Side-chain changes in a minibinder against a Flavobacteriaceae response regulatory domain

The surface covered by the binder is formed mainly by two helices and their adjoining loops, where hydrophobic side chains lie among acidic ones. It belongs to a response regulatory domain-containing protein from Flavobacteriaceae, and the sequence shown may be one domain of that protein.

Target sequence: MSTLGNEEPIMNILLVEDNIADIFIMQEAIDELNTGHHLEIANNGETALEKIKNTGQINRGNLFNLIILDINIPRPDGRLILKFLKEDLKYRDIPVVILTTSNDWNDIKYAYENQANTFVTKPTEIEDFFKYIKSIVSYWEKLASSV

Starting binder, a 94-residue minibinder: EVRKYIEGNRASIELGDGSGYINMSNNVRVAARSYPEEDIVFILVKRVKDGKVKFAMLTVRGRVKKITVEVEDDKVVVRALTEDGRIEELILRN

Predicted structure:
Amino acid sequence: MSTLGNEEPIMNILLVEDNIADIFIMQEAIDELNTGHHLEIANNGETALEKIKNTGQINRGNLFNLIILDINIPRPDGRLILKFLKEDLKYRDIPVVILTTSNDWNDIKYAYENQANTFVTKPTEIEDFFKYIKSIVSYWEKLASSV
Amino acid sequence: EVRKYIEGNRASIELGDGSGYINMSNNVRVAARSYPEEDIVFILVKRVKDGKVKFAMLTVRGRVKKITVEVEDDKVVVRALTEDGRIEELILRN
């Protein structure tokens, strides 16, 4: 147990998802981690790209250190966003986790061929969905803190 | 967009194959998402009361026609009416 303050890094997370109920469920799962993560939402591909490009930001590179991406979003869809991220030297090191309803082999193949860090099919039990979101964020949080 | 009704401590969502989100007075929020191909519905209810955050969740098998919400001082009751006539209940207690 720690007698000092919280030293865990604050994650800046972009959630790319267009379903309002899923957005709420994911936000609640992330909030339950109780680590003060900053969460931004993009409900379509165009908004996602705008936030990623961080127009007007001046600091040292990327605003986000984790992107959770549903491939089935209004255009440009998640496939194009993933490709954009991983083809650009500026963004390719941002971890990208695909979290989507699809379990189609072609979607999985495409994601890994385009350097997605993980592909997760949304589970069919809400408690598992909650747990998966928390596990995804906790994993990348620990990786960010371990230098 | 699904059809919603909210009045005071009561609310409902005519869900069908869609999704719904309700933000009620008394710091109660309810989200429901239909996954028609998996034949399930996710339901989450959250309440903030006296500085404490609590939530409950339920997976309903099948299709849900309507979800009703009743907020009481010591609990929130969410009921899902399925298309085959079942009522599934989710209770969030303070």

The binder lays several strands across this surface. One target helix presents Ile20, Ala21, Phe24 and Ile25, along with the acidic Asp22, Glu28 and Glu32. The other presents Ile126, Glu127, Phe129 and Phe130, and is preceded by a loop running from Lys122 to Glu125. Target Asn19 and Thr101 lie in other loops.

All structures here are computer models, and every effect on binding is predicted from their interfaces rather than measured. Each design is made from, and compared with, the parent sequence, meaning the best one so far. Changes always refer to binder residues.

The first design, R33F, ranks far lower than the starting binder. In the parent, Arg33 extends from strand 4 to pack against target Asn19 and Asp22, forming a salt bridge with the latter. Phenylalanine has no charge to offer Asp22, which may explain why the variant finds no reliable binding position.

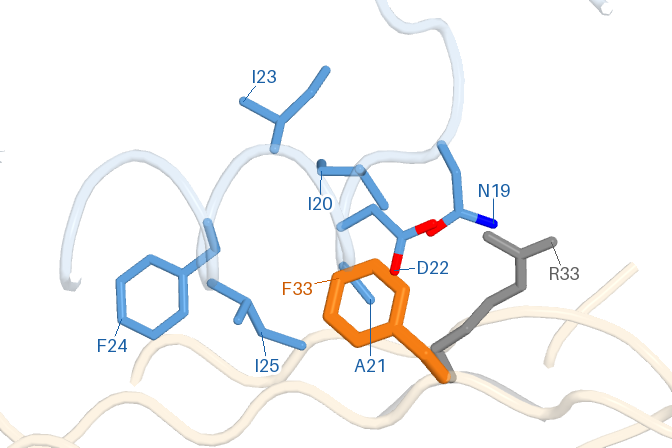
R33F laid onto the parent's pose near target Asn19, Ala21 and Asp22, with the old side chain gray, the new one orange and target residues blue. Dashes in these pictures mark polar contacts in a single prediction; the text follows the consensus of the predictions, so the two can differ.

Y35L, on the same strand, leaves predicted binding about the same. Binder Tyr35 hydrogen-bonds to target Asp22 and rests on Thr101, whereas leucine meets Ile20. The binder also adopts a different pose, so this is an imperfect test of the tyrosine's role. The change is not kept.

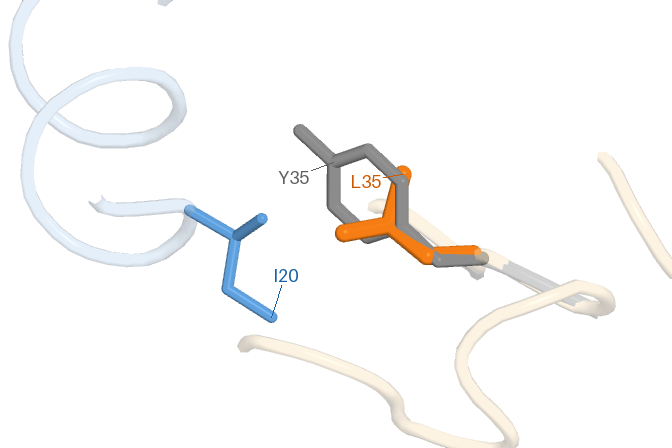
Y35L beside target Ile20, with the old binder laid onto the new pose.

Together, E38V and L44Y are predicted to weaken binding. In a binder loop, Glu38 packs against target Thr124, while valine only grazes Ile20. On strand 5, Leu44 lies against target Phe24, Ile25, Glu28 and Phe130. Tyrosine keeps these contacts except Ile25, which binder Phe42 also loses. The larger ring may disturb the packing, but the two changes cannot be separated.

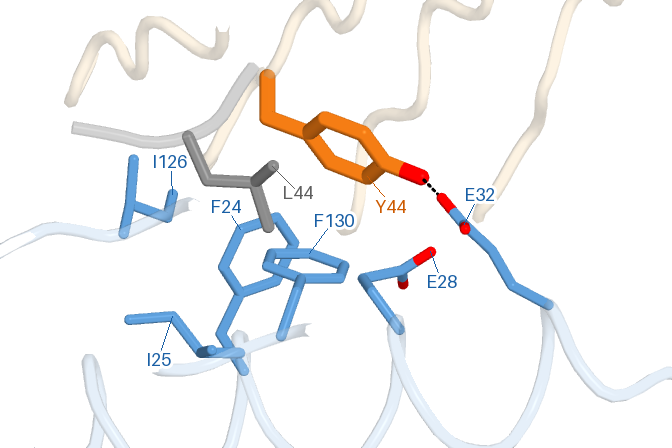
L44Y among target Phe24, Ile25, Glu28 and Phe130.

M57N brings a large predicted loss. Binder Met57, on strand 6, covers target Ile126, Glu127 and Phe130, and with asparagine the complex cannot be modelled with confidence. A short, polar amide is probably a poor substitute for a flexible nonpolar chain on this largely hydrophobic patch.

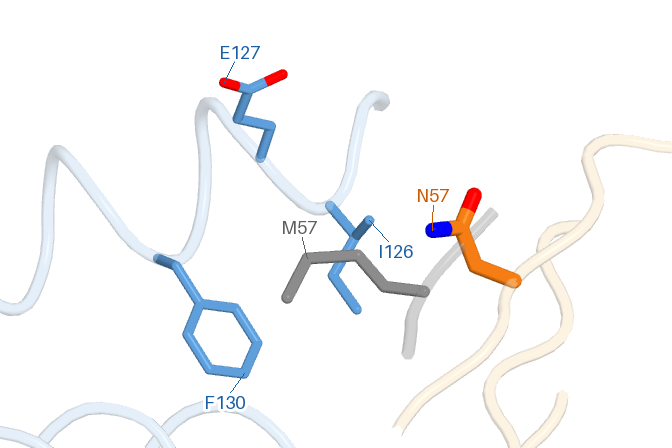
M57N near target Ile126, Glu127 and Phe130.

L58K comes out ahead in the prediction and becomes the parent sequence. At this strand 6 position, both leucine and lysine only brush target Ile126, and the neighbouring binder Thr59 loses its packing against Glu125. These contacts do not explain the gain.

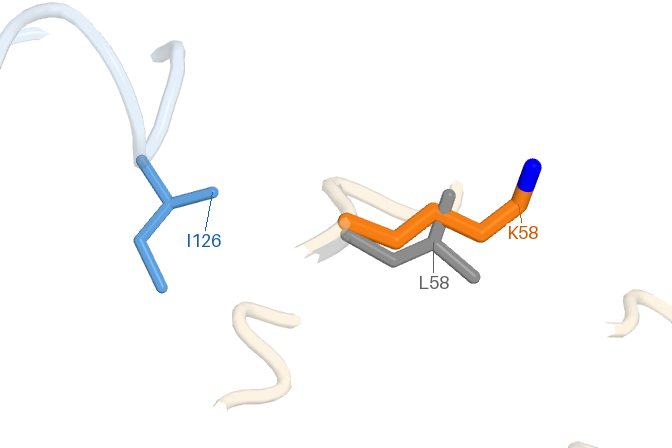
L58K near target Ile126.

E38R is predicted to strengthen binding greatly and is carried forward alongside L58K. In the parent, loop residue Glu38 makes only glancing contact with target Thr101 and Thr124. Arginine packs against Thr124 and hydrogen-bonds to the backbone of Thr101, Lys122 and Pro123. Its long chain ends in a group rich in hydrogen-bond donors, which likely suits exposed backbone carbonyls that glutamate cannot satisfy.

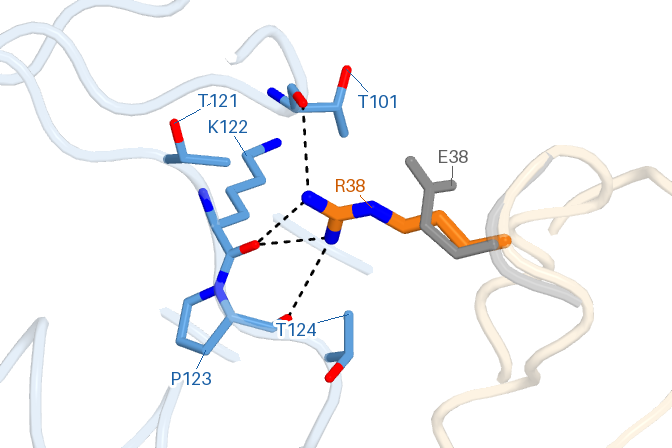
E38R beside target Thr101, Lys122, Pro123 and Thr124.

The design combining F42S and M57S falls far behind in the prediction. Binder Phe42, on strand 5, spans target Ile25, Thr124, Glu125, Ile126 and Phe129. Serine there packs only on Ile126, though it adds a hydrogen bond to the Thr124 backbone. Ser57 likewise keeps Ile126 but loses Glu127 and Phe130.

Elsewhere, binder Tyr35 shifts from target Asp22 to Pro123 and Thr124, and Arg38 loses its bonds to Thr101 and Lys122. Reduced hydrophobic coverage is a plausible cause, although this design cannot divide the loss between the changes.

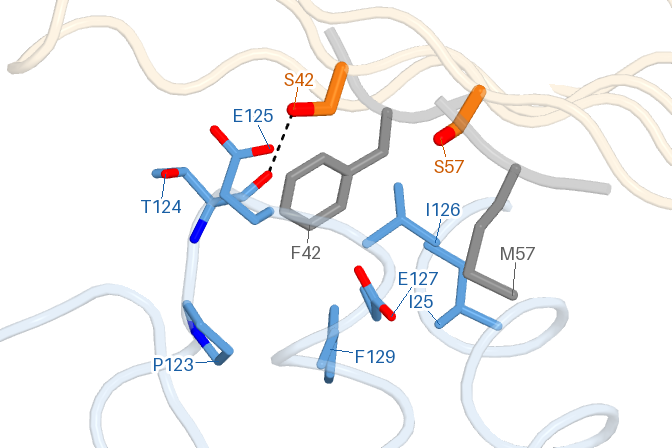
F42S and M57S with target Ile25, Thr124, Ile126, Glu127 and Phe129.

Pairing F55E with M57V also ranks far lower. Binder Phe55, on strand 6, packs against target Glu32 and Phe130. Glutamate gives up that packing, settles against Glu28 and puts a negative charge close to both Glu28 and Glu32. Val57 touches the same target residues as methionine. Charge repulsion is therefore the more obvious suspect, but the shorter valine may contribute.

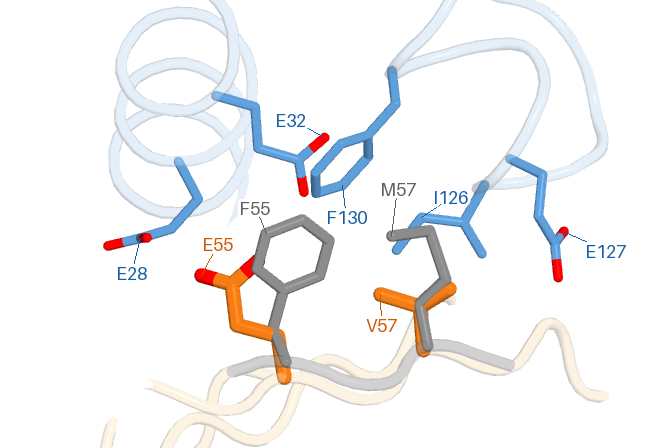
F55E and M57V facing target Glu28, Glu32, Ile126, Glu127 and Phe130.

With R33H, predicted binding weakens sharply, and no dependable pose emerges. In this parent, binder Arg33 hydrogen-bonds to target Asn19 as well as pairing with Asp22. Histidine is polar, but it is shorter and mostly uncharged at neutral pH. Taken with R33F, this suggests that arginine's reach and charge matter, despite the like charge of target Lys122 nearby.

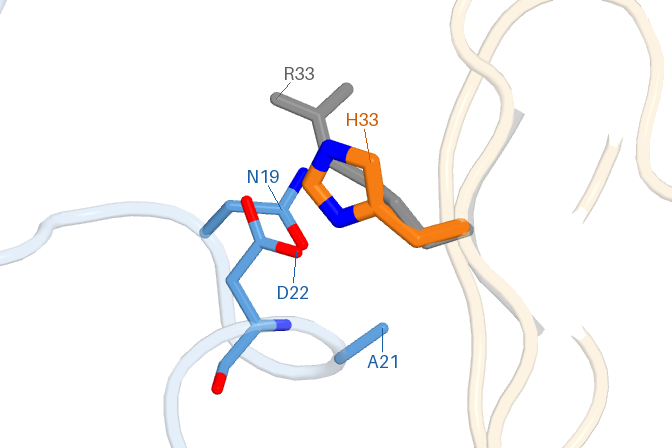
R33H laid onto the parent's pose near target Asn19, Ala21 and Asp22.

R38M gives a predicted loss. Methionine only skims target Thr101, Lys122 and Thr124, and the backbone hydrogen bonds made by binder Arg38 disappear. Since methionine is also long and flexible, the arginine's advantage seems to lie in its charged, hydrogen-bonding tip.

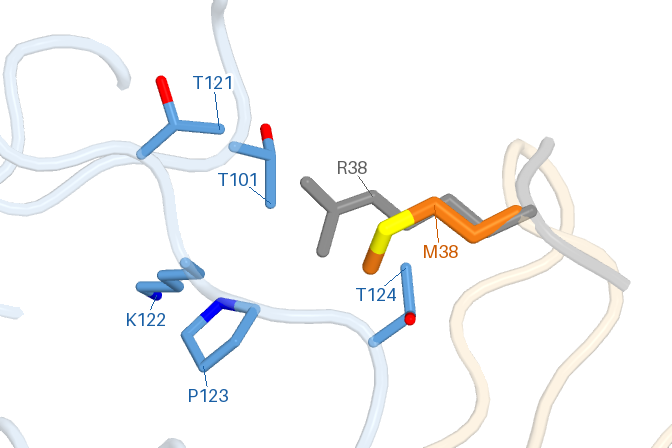
R38M beside target Thr101, Lys122, Pro123 and Thr124.

Y21S and R29L, made together, come out far behind in the prediction. Binder Tyr21, on strand 3, covers target Ile20 and Phe24, while serine makes no stable contact. On strand 4, leucine packs against Phe24 as Arg29 does, and binder Leu44 loses contact with Glu28. Removing the aromatic ring may leave the hydrophobic helix face uncovered, though neither change is tested alone.

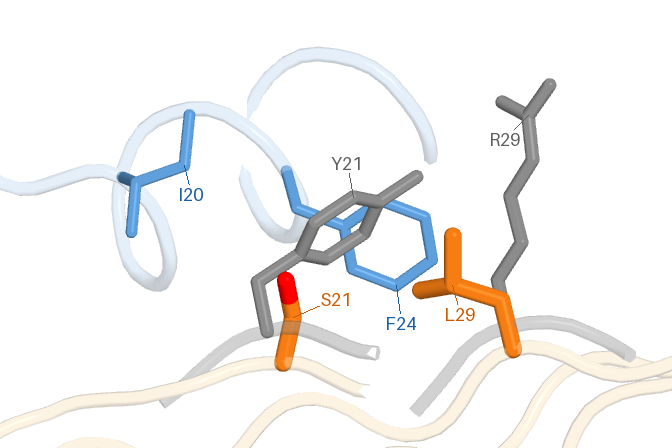
Y21S and R29L next to target Ile20 and Phe24.

On its own, F42S ranks far lower than the parent sequence. Of the broad patch under binder Phe42, serine touches only target Ile126. Binder Arg38 also loses its hold on Pro123 and Thr124, while Phe55 gains contact with Glu28. This change is thus sufficient for a large predicted loss without M57S, and the ring may help seat the neighbouring binder loop.

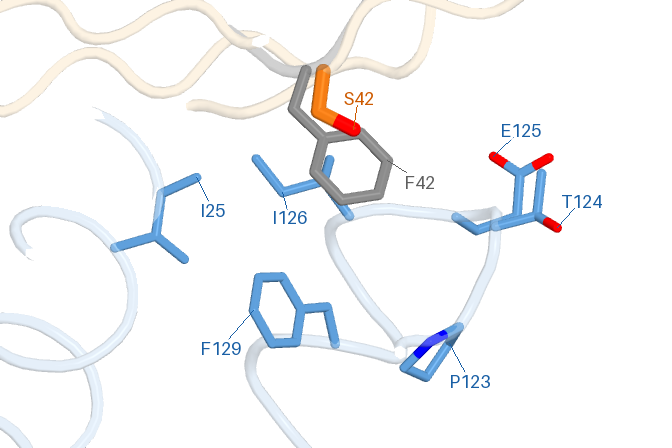
F42S near target Ile25, Thr124, Glu125, Ile126 and Phe129.

A large predicted loss follows S19L. On strand 3, binder Ser19 hydrogen-bonds to target Asn19, whereas leucine packs on Ile20. Farther away, binder Arg38 loses its bond to Pro123, Arg33 moves away from Lys122 and Phe55 meets Glu28. These scattered shifts suggest that the bulkier side chain nudges the binder out of place, beyond simply removing a hydrogen bond.

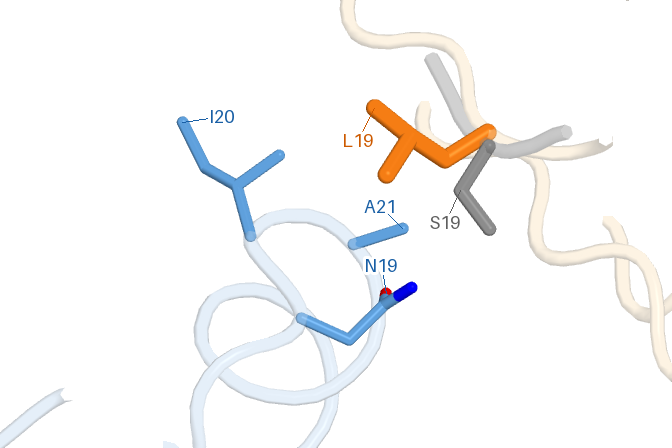
S19L beside target Asn19, Ile20 and Ala21.

Y35M makes no appreciable difference to the ranking and is not kept. Methionine preserves binder Tyr35's packing on target Thr101 but lacks its hydrogen bond to Asp22, while binder Arg33 gains contact with Ala21. As with Y35L, that hydrogen bond appears dispensable.

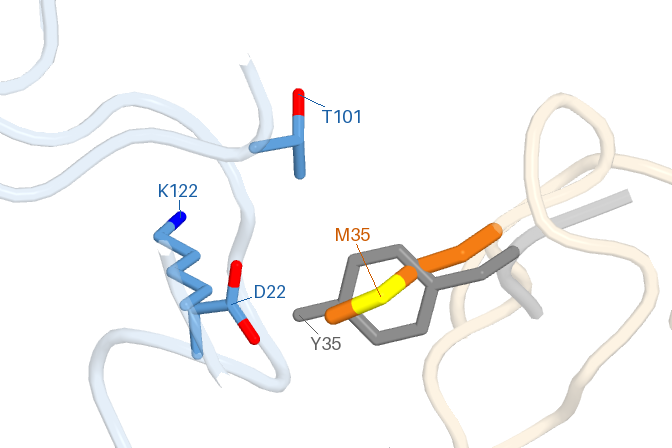
Y35M near target Asp22, Thr101 and Lys122.

F42L is predicted to weaken binding greatly. The variant has no confidently modelled position on the target, so its contacts cannot be compared with those of binder Phe42. Leucine is hydrophobic but smaller and branched. Together with F42S, this suggests that the patch around target Ile25, Ile126 and Phe129 needs the breadth of an aromatic ring.

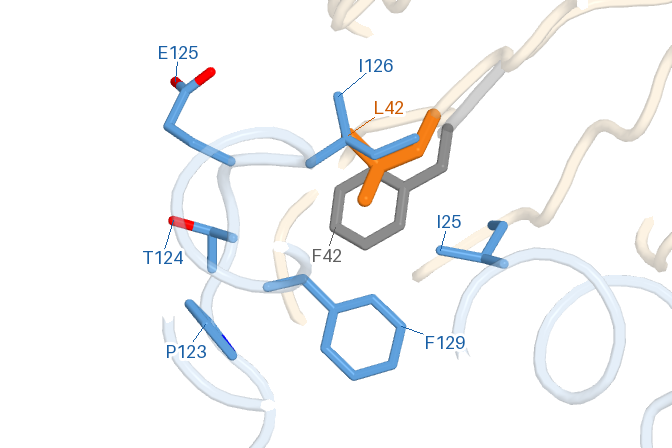
F42L laid onto the parent's pose near target Ile25, Thr124, Ile126 and Phe129.

The A31S design ranks lower. Binder Ala31, on strand 4, sits against target Ala21 and Phe24. With serine, the binder takes a different pose in which the hydroxyl bonds to Glu28. A polar group may be unwelcome on the original nonpolar spot, although the altered pose makes that reading tentative.

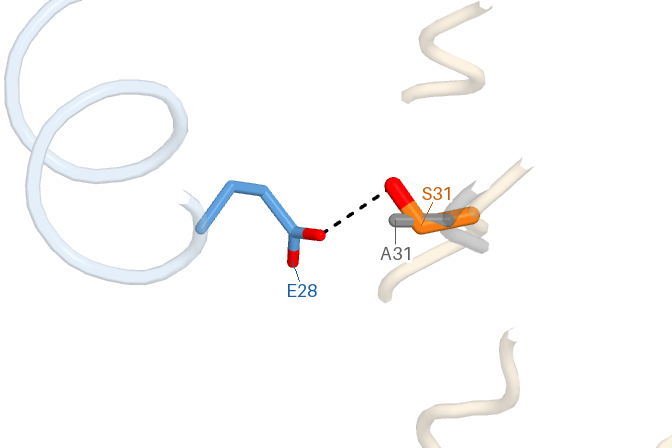
A31S beside target Glu28, with the old binder laid onto the new pose.

A31I with F55R yields a predicted gain, and both changes are kept. Binder Ile31 retains alanine's contacts with target Ala21 and Phe24 and extends to Ile25. Arg55 packs against Glu32 and Phe130 as phenylalanine does, while adding salt bridges to Glu28 and Glu32. Binder Arg33 gains contact with Ala21, but Ser19 loses its bond to Asn19, and Leu44 leaves Phe24 and Ile25. Fuller nonpolar packing and complementary charge could each help, and neither change can be credited alone.

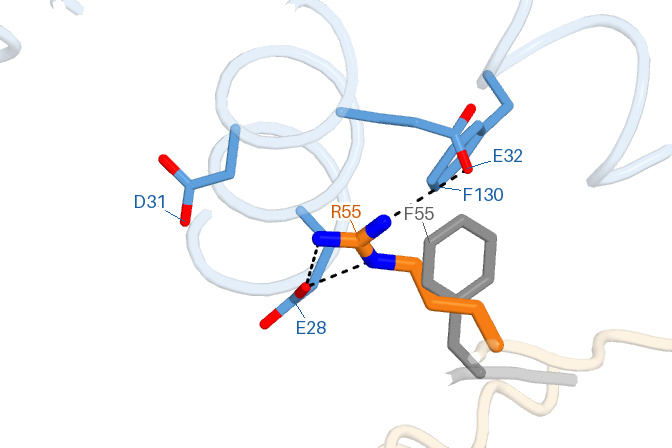
F55R facing target Glu28, Asp31, Glu32 and Phe130.

The best design overall carries A31I, E38R, F55R and L58K. It ranks far higher than the starting binder, and its interface is modelled with confidence.

Final sequence: EVRKYIEGNRASIELGDGSGYINMSNNVRVIARSYPERDIVFILVKRVKDGKVKRAMKTVRGRVKKITVEVEDDKVVVRALTEDGRIEELILRN

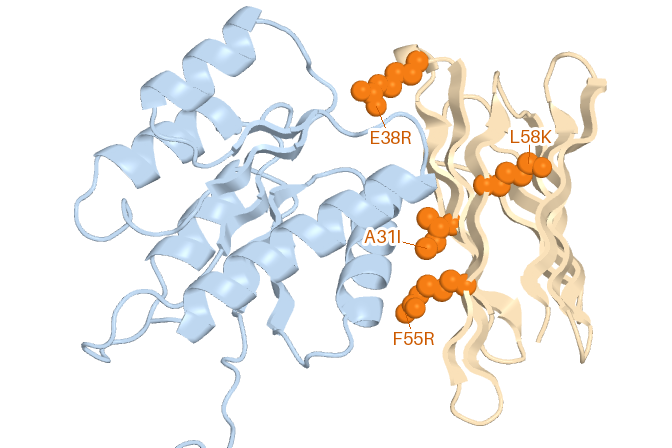
The whole final complex, with the target pale blue, the binder pale orange and the side chains that differ from the start shown as orange spheres.

For this target, the predictions favor a hydrophobic centre bordered by positive side chains. Binder position 42 calls for phenylalanine over target Ile25, Ile126 and Phe129, and position 57 for a nonpolar chain such as methionine over Ile126 and Phe130. Tyr21, Ile31 and Leu44 complete the hydrophobic cover, though the evidence for these particular residues comes from paired changes.

At the border, the predictions favor arginine at binder position 33 for target Asp22, and at position 38 for the backbone of Thr101, Lys122 and Pro123. With less certainty, arginine also suits position 55, opposite Glu28 and Glu32. Binder Lys46 and Arg61 pair with target Glu28 and Glu125, and Thr59 hydrogen-bonds to Glu125 and the Ile126 backbone, but these positions are untested. Position 35 tolerates leucine or methionine, and lysine is preferred to leucine at 58 for reasons that remain unclear.

The predictions argue against smaller side chains at binder position 42, polar ones at 31 or 57, and replacing the arginines at 33 or 38 with uncharged residues. They also caution against leucine's bulk at position 19 and, more tentatively, against a negative charge at 55, where the target is already acidic.